Scientist: The target is a KilA-N domain-containing protein from Betaproteobacteria.

Target sequence: MWARTALVTRTYPATGQALTFRADGWFNMTAAAQAFGRRLDNFWILPTTAEYLGALRESLKISELSTTKRGHHGGTWAHPKLAVFFARWLDVKFSVWCDMVIEELVRGATPSSDAFKGPSALGHSQPGFAAKH

Starting nanobody, numbered sequentially: QVQLVESGGGLVQAGGSLRLSCAASGSDFIIPAMGWYRQAPGKQRELVAAITDSGITNYADSVKGRFTLSRDNAKNTVYLQMNSLKPEDTAVYYCNVISNQAYWGQGTQVTVSS

Predicted structure:
Amino acid sequence: MWARTALVTRTYPATGQALTFRADGWFNMTAAAQAFGRRLDNFWILPTTAEYLGALRESLKISELSTTKRGHHGGTWAHPKLAVFFARWLDVKFSVWCDMVIEELVRGATPSSDAFKGPSALGHSQPGFAAKH
Amino acid sequence: QVQLVESGGGLVQAGGSLRLSCAASGSDFIIPAMGWYRQAPGKQRELVAAITDSGITNYADSVKGRFTLSRDNAKNTVYLQMNSLKPEDTAVYYCNVISNQAYWGQGTQVTVSS
Repeated sequence: MWARTALVTRTYPATGQALTFRADGWFNMTAAAQAFGRRLDNFWILPTTAEYLGALRESLKISELSTTKRGHHGGTWAHPKLAVFFARWLDVKFSVWCDMVIEELVRGATPSSDAFKGPSALGHSQPGFAAKH
Repeated sequence: QVQLVESGGGLVQAGGSLRLSCAASGSDFIIPAMGWYRQAPGKQRELVAAITDSGITNYADSVKGRFTLSRDNAKNTVYLQMNSLKPEDTAVYYCNVISNQAYWGQGTQVTVSS
């Protein structure tokens, strides 16, 4: 159906690193921080992170922007809207790539309506990114 | 969903101390980062201190050297030791989960008289 919890792996072209997303666009922040040699703690402790999360939660009226799981393949997973902000903290070019991947995944998970003419299949603002049908 | 309960506020004279507690309960989970915020009348809520599950801390400049944040992961509880209190520390103090921004509790009033 629309949302899937299956894992999707995409290779970041600039580094060849494999990054893991959920099919609904959620992103493994722990694995990404490790891949860039950064500590996720340093993201959480920033005052700007707290400000952004508060504003995002209030603006979107969503209750959960991240979730942390223990065990095998555990870590902190970010809502699509948080993931891009987090990715920018790691690297600007990486954040652009993450935004493109997340957009692709979210579009594929949304029940398609040919009557809805939002950004359209080819109307994405991201350079070089095109929705597949 | 995390439930948060603040306690330990009260009235104290300038130069005094208070220890605030924030108990977290809810589903079985790890809380990667917790924070104490405060809101004085007519002002926006501000982050005062933050701590990660590994114990890394950060403090607002206005409280550095006076406030100490600690964490007991086994009890899912965070403590804010406030020393050398000043009248400008008067506010309602709230805790929250920085990584998730769950929802705000009732807070605990801290009033510092001169």

Colleague: Every structure and binding effect here is a computational prediction, not a measurement.

Scientist: What does Q101G do in the binder's CDR3?

Colleague: Gln101 hydrogen-bonds through its backbone to the target's Arg57. The substitution is predicted to improve binding, so this variant becomes the parent. Gly101 only grazes Arg57 and Ser63, and the binder's Ile30 leaves the target's Arg70. The contacts don't explain the gain, though glycine may let the loop settle more easily.

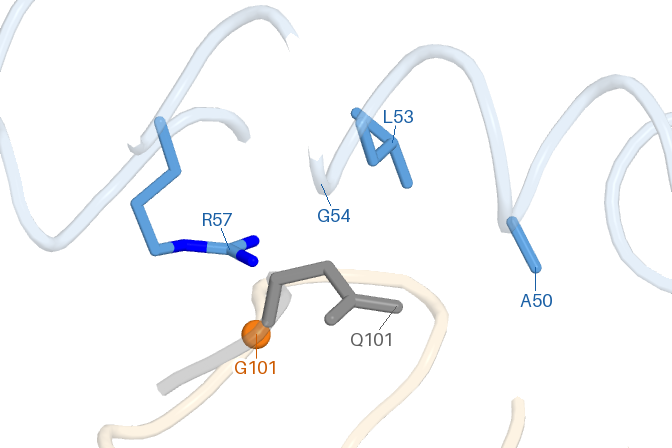
Q101G near the target's Leu53, Gly54 and Arg57, with the old side chain gray, the new one orange and target residues blue. Only one of the repeated predictions is pictured each time, with dashes for its possible hydrogen bonds; only those that persist from model to model count as bonds in the text.

Scientist: And A102G, next door?

Colleague: Ala102 just brushes the target's Arg57. The variant ranks about level with the parent, which stays. Glycine makes the same faint contact, so the methyl group seems to contribute little.

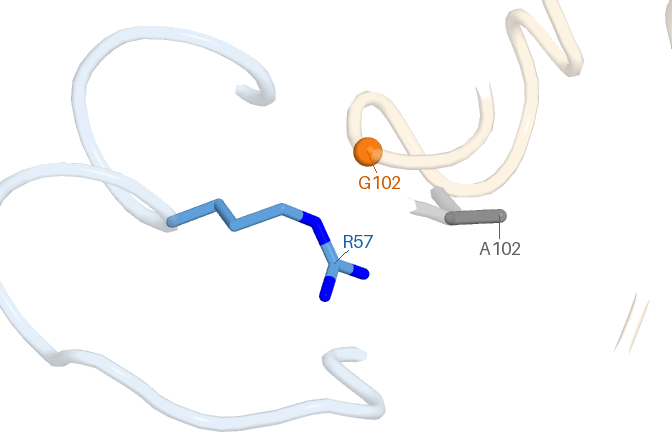
A102G beside the target's Arg57.

Scientist: What about F29Y in CDR1?

Colleague: Phe29 rests against the target's Thr68. Predicted binding is essentially unchanged, and the substitution isn't kept. Tyrosine rests there too, with no evident use for its hydroxyl.

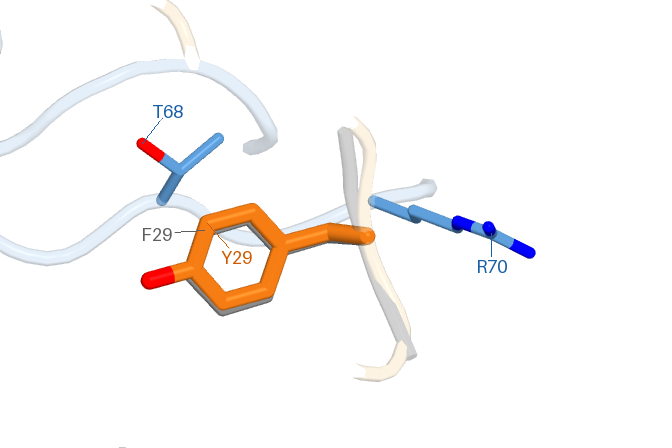
F29Y with the target's Thr68 and Arg70.

Scientist: Ser54 in CDR2 hydrogen-bonds to the target's Asp41. How does S54D fare?

Colleague: It is predicted to impair binding severely, and no reliable binding arrangement emerges. Aspartate probably replaces a hydrogen-bond donor with a charge that repels Asp41, adding to the binder's nearby Asp53.

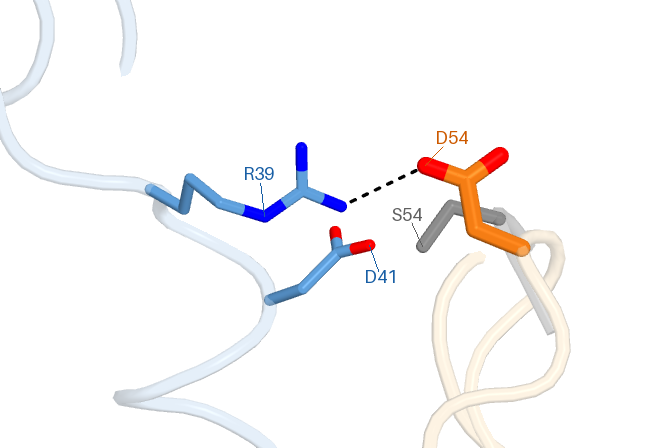
S54D near the target's Arg39 and Asp41.

Scientist: What happens with S99M in CDR3?

Colleague: Ser99 lies against the target's Trp44, and its backbone bonds to the target's Ser66. The modelled interaction gets weaker. Methionine keeps both contacts, while the binder's Ala50 and Ile98 gain packing on Ile45 and Trp44, respectively, so the contacts offer no explanation.

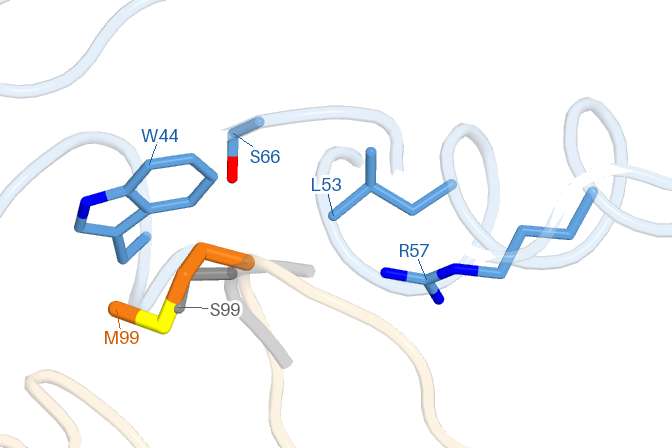
S99M among the target's Trp44, Leu53, Arg57 and Ser66.

Scientist: And N58D in CDR2?

Colleague: Asn58 sits against the target's Ile45 and hydrogen-bonds to its backbone. The variant is a far poorer predicted binder, with no dependable placement on the target. Aspartate has nearly the same shape but lacks the amide NH₂, which suggests that Asn58 donates to a backbone carbonyl, where a negative charge would be unwelcome.

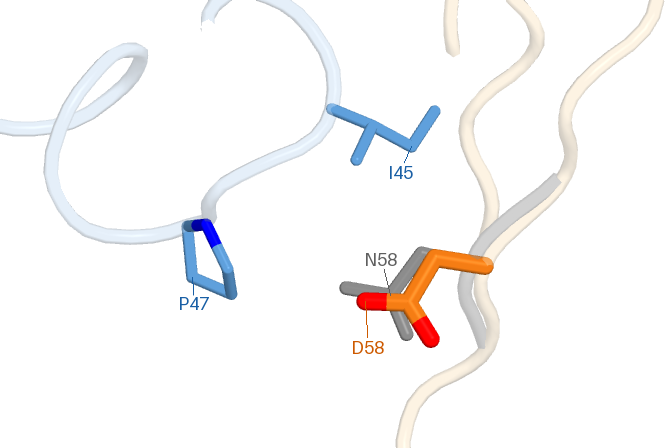
N58D laid onto the parent's pose, beside the target's Ile45 and Pro47.

Scientist: What does S54H make of the serine's hydrogen bond to Asp41?

Colleague: This variant ranks higher and becomes the parent. His54 keeps the bond and also packs against Asp41, so it probably helps by offering a donor with more surface. Elsewhere, the binder's Ile30 picks up Thr68 and Arg70 and its Ala50 meets Ile45, while Phe29 leaves Thr68 and Thr52 leaves Ile45.

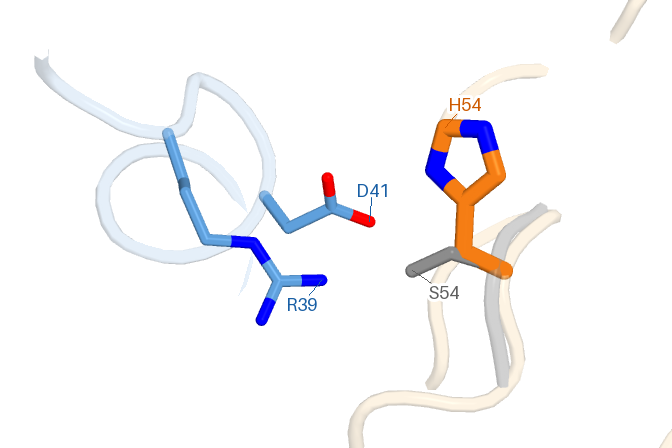
S54H with the target's Arg39 and Asp41.

Scientist: How about N100H in CDR3?

Colleague: Asn100 hydrogen-bonds to the backbone of the target's Leu65 and Ser66. The change is predicted to destabilize the complex greatly. Histidine only skims the stretch from Ser63 to Thr68, and the binder's Ile30 loses Thr68 and Arg70. The ring probably cannot reproduce the geometry of the small amide.

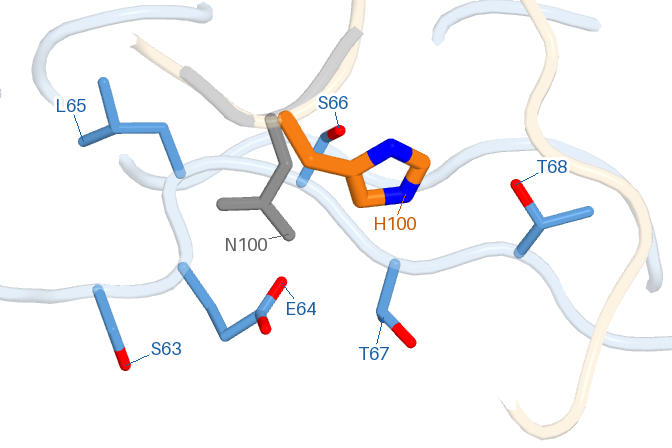
N100H along the target's Ser63 to Thr68.

Scientist: And N100F, replacing that same backbone-bonding asparagine?

Colleague: It ranks lower, though the drop is smaller than with histidine. Phenylalanine makes only glancing contact from Ser63 to Thr67. Its side chain cannot hydrogen-bond to the target's backbone, and it appears to find little packing in return.

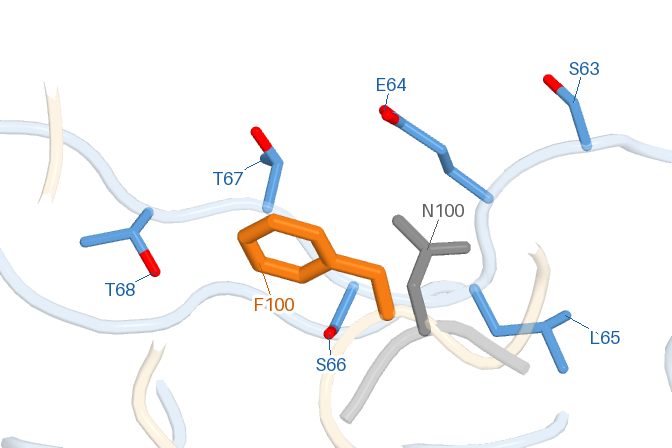
N100F along the target's Ser63 to Thr68.

Scientist: What if N58H and S99G come together?

Colleague: Asn58 holds the target's Ile45, while Ser99 touches Trp44 and bonds to Ser66. The modelled interaction gets much weaker, leaving no trustworthy pose. Histidine may fit the Ile45 backbone poorly, or glycine may loosen CDR3, but their effects can't be separated.

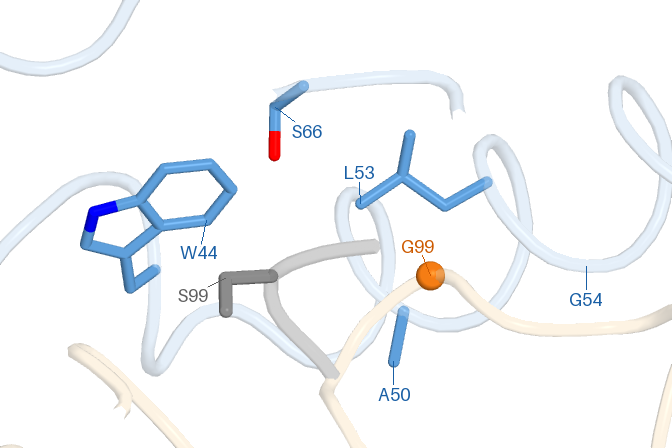
S99G laid onto the parent's pose, near the target's Trp44, Leu53 and Ser66.

Scientist: What about N100L with Y103S, both in CDR3?

Colleague: Asn100 has its bonds to the target's Leu65 and Ser66, and Tyr103 lightly touches Glu64. The pair is predicted to impair binding. Ser103 has no lasting contact. The backbones of Leu100 and Ile98 now bond to the target's Arg57, while Ala102 loses its bond there, suggesting a shifted loop. Losing the amide again is a plausible cause, though Y103S may contribute.

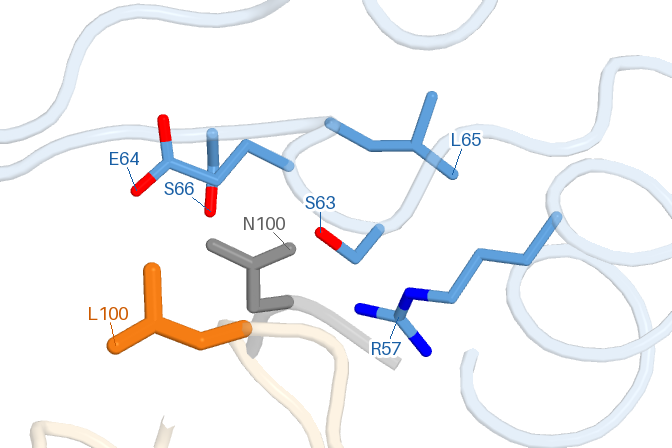
N100L near the target's Arg57 and Ser63 to Ser66.

Scientist: And F29Y with P32I in CDR1?

Colleague: In this parent Phe29 has no steady partner, and Pro32 lies on the target's Trp44. The variant is a better predicted binder, and both substitutions carry forward. Tyr29 also lacks a steady partner, while Ile32 packs on Trp44. The binder's Tyr37, Ile56 and Ile98 gain contacts with Pro47, Arg39 and Trp44, respectively. Ala33 and Ser99 let go of Trp44, and Asn100 loses a bond to Ser66.

Scientist: Which substitution is responsible?

Colleague: P32I is the likelier, since a branched hydrophobic side chain suits an indole ring and F29Y alone made little difference. That was in an earlier parent, though, and P32I isn't tested alone.

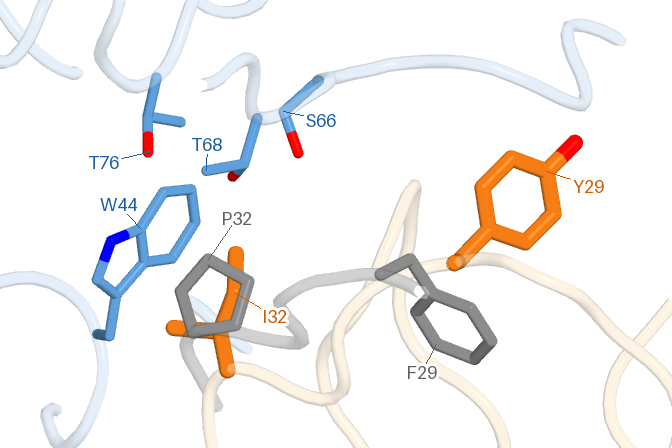
P32I and F29Y with the target's Trp44, Ser66, Thr68 and Thr76.

Scientist: How does N58F with S99P compare?

Colleague: Asn58 still bonds to and packs against the target's Ile45, and the Ser99 backbone bonds to Ser66. This combination is predicted to destabilize the complex. Phe58 packs on Ile45 and Pro47, and Pro99 packs on Trp44 and Ser66 with a backbone bond to Arg57. Both original hydrogen bonds are gone, as are the Tyr37 and Ile56 contacts with Pro47 and Arg39. The new packing apparently doesn't compensate, but neither substitution can be singled out.

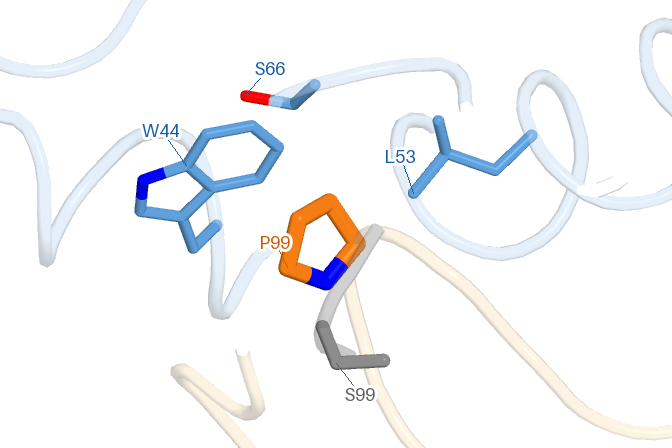
S99P with the target's Trp44, Leu53 and Ser66.

Scientist: Ile32 rests on the target's Trp44. What does I32V do?

Colleague: The modelled interaction hardly changes, so the parent keeps isoleucine. Valine still packs on Trp44, and the binder's Ala33 regains contact with it. Either branched side chain seems adequate.

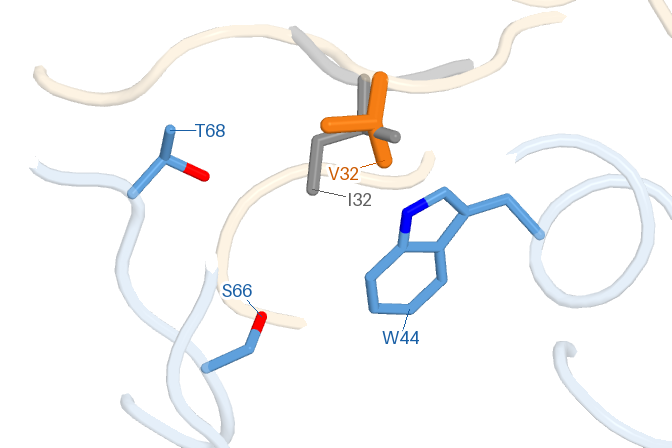
I32V near the target's Trp44, Ser66 and Thr68.

Scientist: And H54F, where histidine both packs on and bonds to the target's Asp41?

Colleague: It ranks far lower, and no convincing complex forms in the prediction. Phenylalanine offers a ring but no donor. Taken with serine, histidine and aspartate, this suggests that donating a hydrogen bond to Asp41 matters more than bulk.

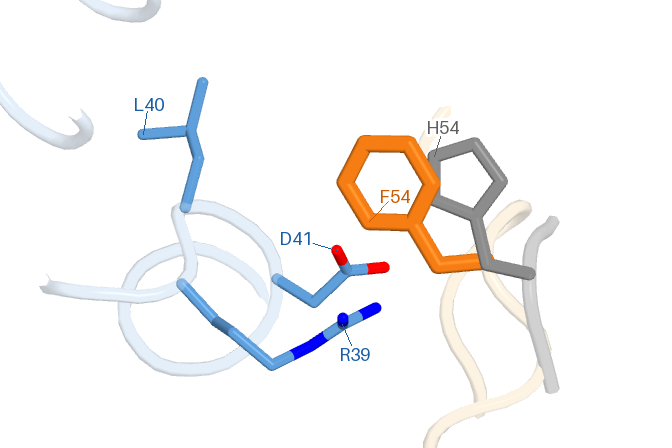
H54F laid onto the parent's pose, by the target's Arg39, Leu40 and Asp41.

Scientist: What about N58T, given the asparagine's packing and backbone bond at Ile45?

Colleague: That makes a poorer predicted binder. Threonine retains the packing but loses the bond, probably because its hydroxyl doesn't reach as far as the amide. Being polar is apparently not enough.

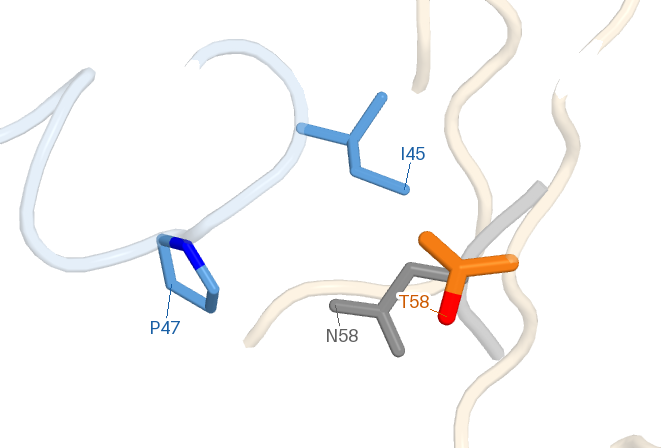
N58T beside the target's Ile45 and Pro47.

Scientist: What comes of A33L in CDR1 with G101W in CDR3?

Colleague: Ala33 grazes the target's Trp44, and Gly101 grazes Leu53 and Arg57. Together the substitutions are predicted to impair binding sharply. Leu33 packs on Trp44, and Trp101 lies against Gly54 and Arg57, with a backbone bond to the latter. However, the binder's Tyr37 and Leu47 both lose Pro47, and its Ala50 loses Ile45. The added bulk at either position may tilt the binder off that patch.

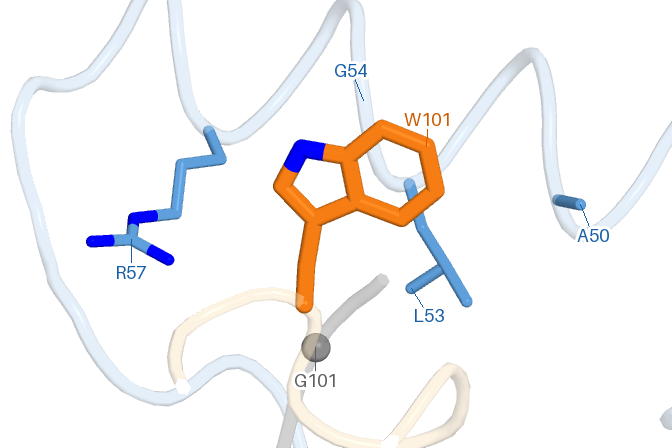
G101W against the target's Ala50, Leu53, Gly54 and Arg57.

Scientist: And N58L with Y103Q?

Colleague: Asn58 has its two contacts with the target's Ile45, and in this parent Tyr103 both packs on and hydrogen-bonds to Arg57. The modelled interaction becomes far weaker. Leu58 keeps only the packing, and Gln103 scarcely reaches Arg57. The binder's Ser99 and Asn100 also lose backbone bonds to Ser66, and Ile30 leaves Thr68. Weakening several anchors at once probably explains the drop, though each substitution's share is unknown.

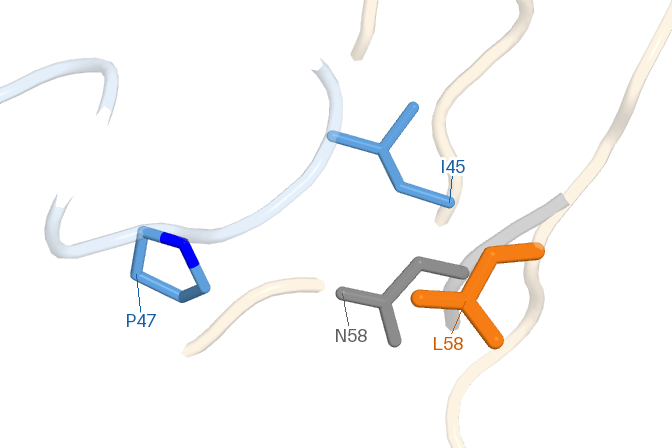
N58L beside the target's Ile45 and Pro47.

Scientist: Which design comes out best overall?

Colleague: The one carrying F29Y, P32I, S54H and Q101G. It ranks far above the start, although its predicted interface is only moderately confident.

Its sequence is: QVQLVESGGGLVQAGGSLRLSCAASGSDYIIIAMGWYRQAPGKQRELVAAITDHGITNYADSVKGRFTLSRDNAKNTVYLQMNSLKPEDTAVYYCNVISNGAYWGQGTQVTVSS

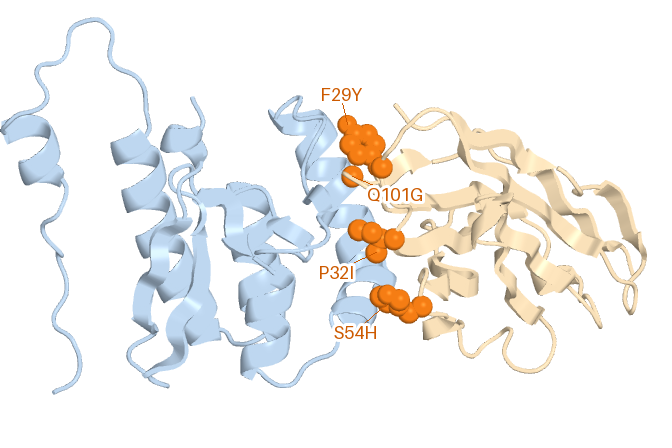
The whole final complex, with the target pale blue, the binder pale orange and side chains that differ from the start as orange spheres.

Scientist: So what does this target want from a binder?

Colleague: The predictions favor well-placed hydrogen bonds around a hydrophobic patch. Binder position 54 needs a donor for the target's Asp41, with histidine the best of those tried. Asparagine is preferred at 58, for the Ile45 backbone, and at 100, for the backbone from Ser63 to Ser66. Every variant replacing either asparagine ranks lower.

For packing, they favor isoleucine or valine at 32 against the target's Trp44. In the best design, the binder's Ile98 covers Trp44, Ala50 and Leu53, its framework Tyr37 and Leu47 meet Pro47, and its Tyr103 engages Arg57, though these roles aren't tested singly. Serine at 99 and glycine at 101 are the favored choices in CDR3.

Avoid aspartate at 54 or 58, a ring without a donor at 54, methionine at 99, and bulk at 33 and 101 together. In these predictions, extra packing doesn't make up for losing the hydrogen bonds at 54, 58 or 100.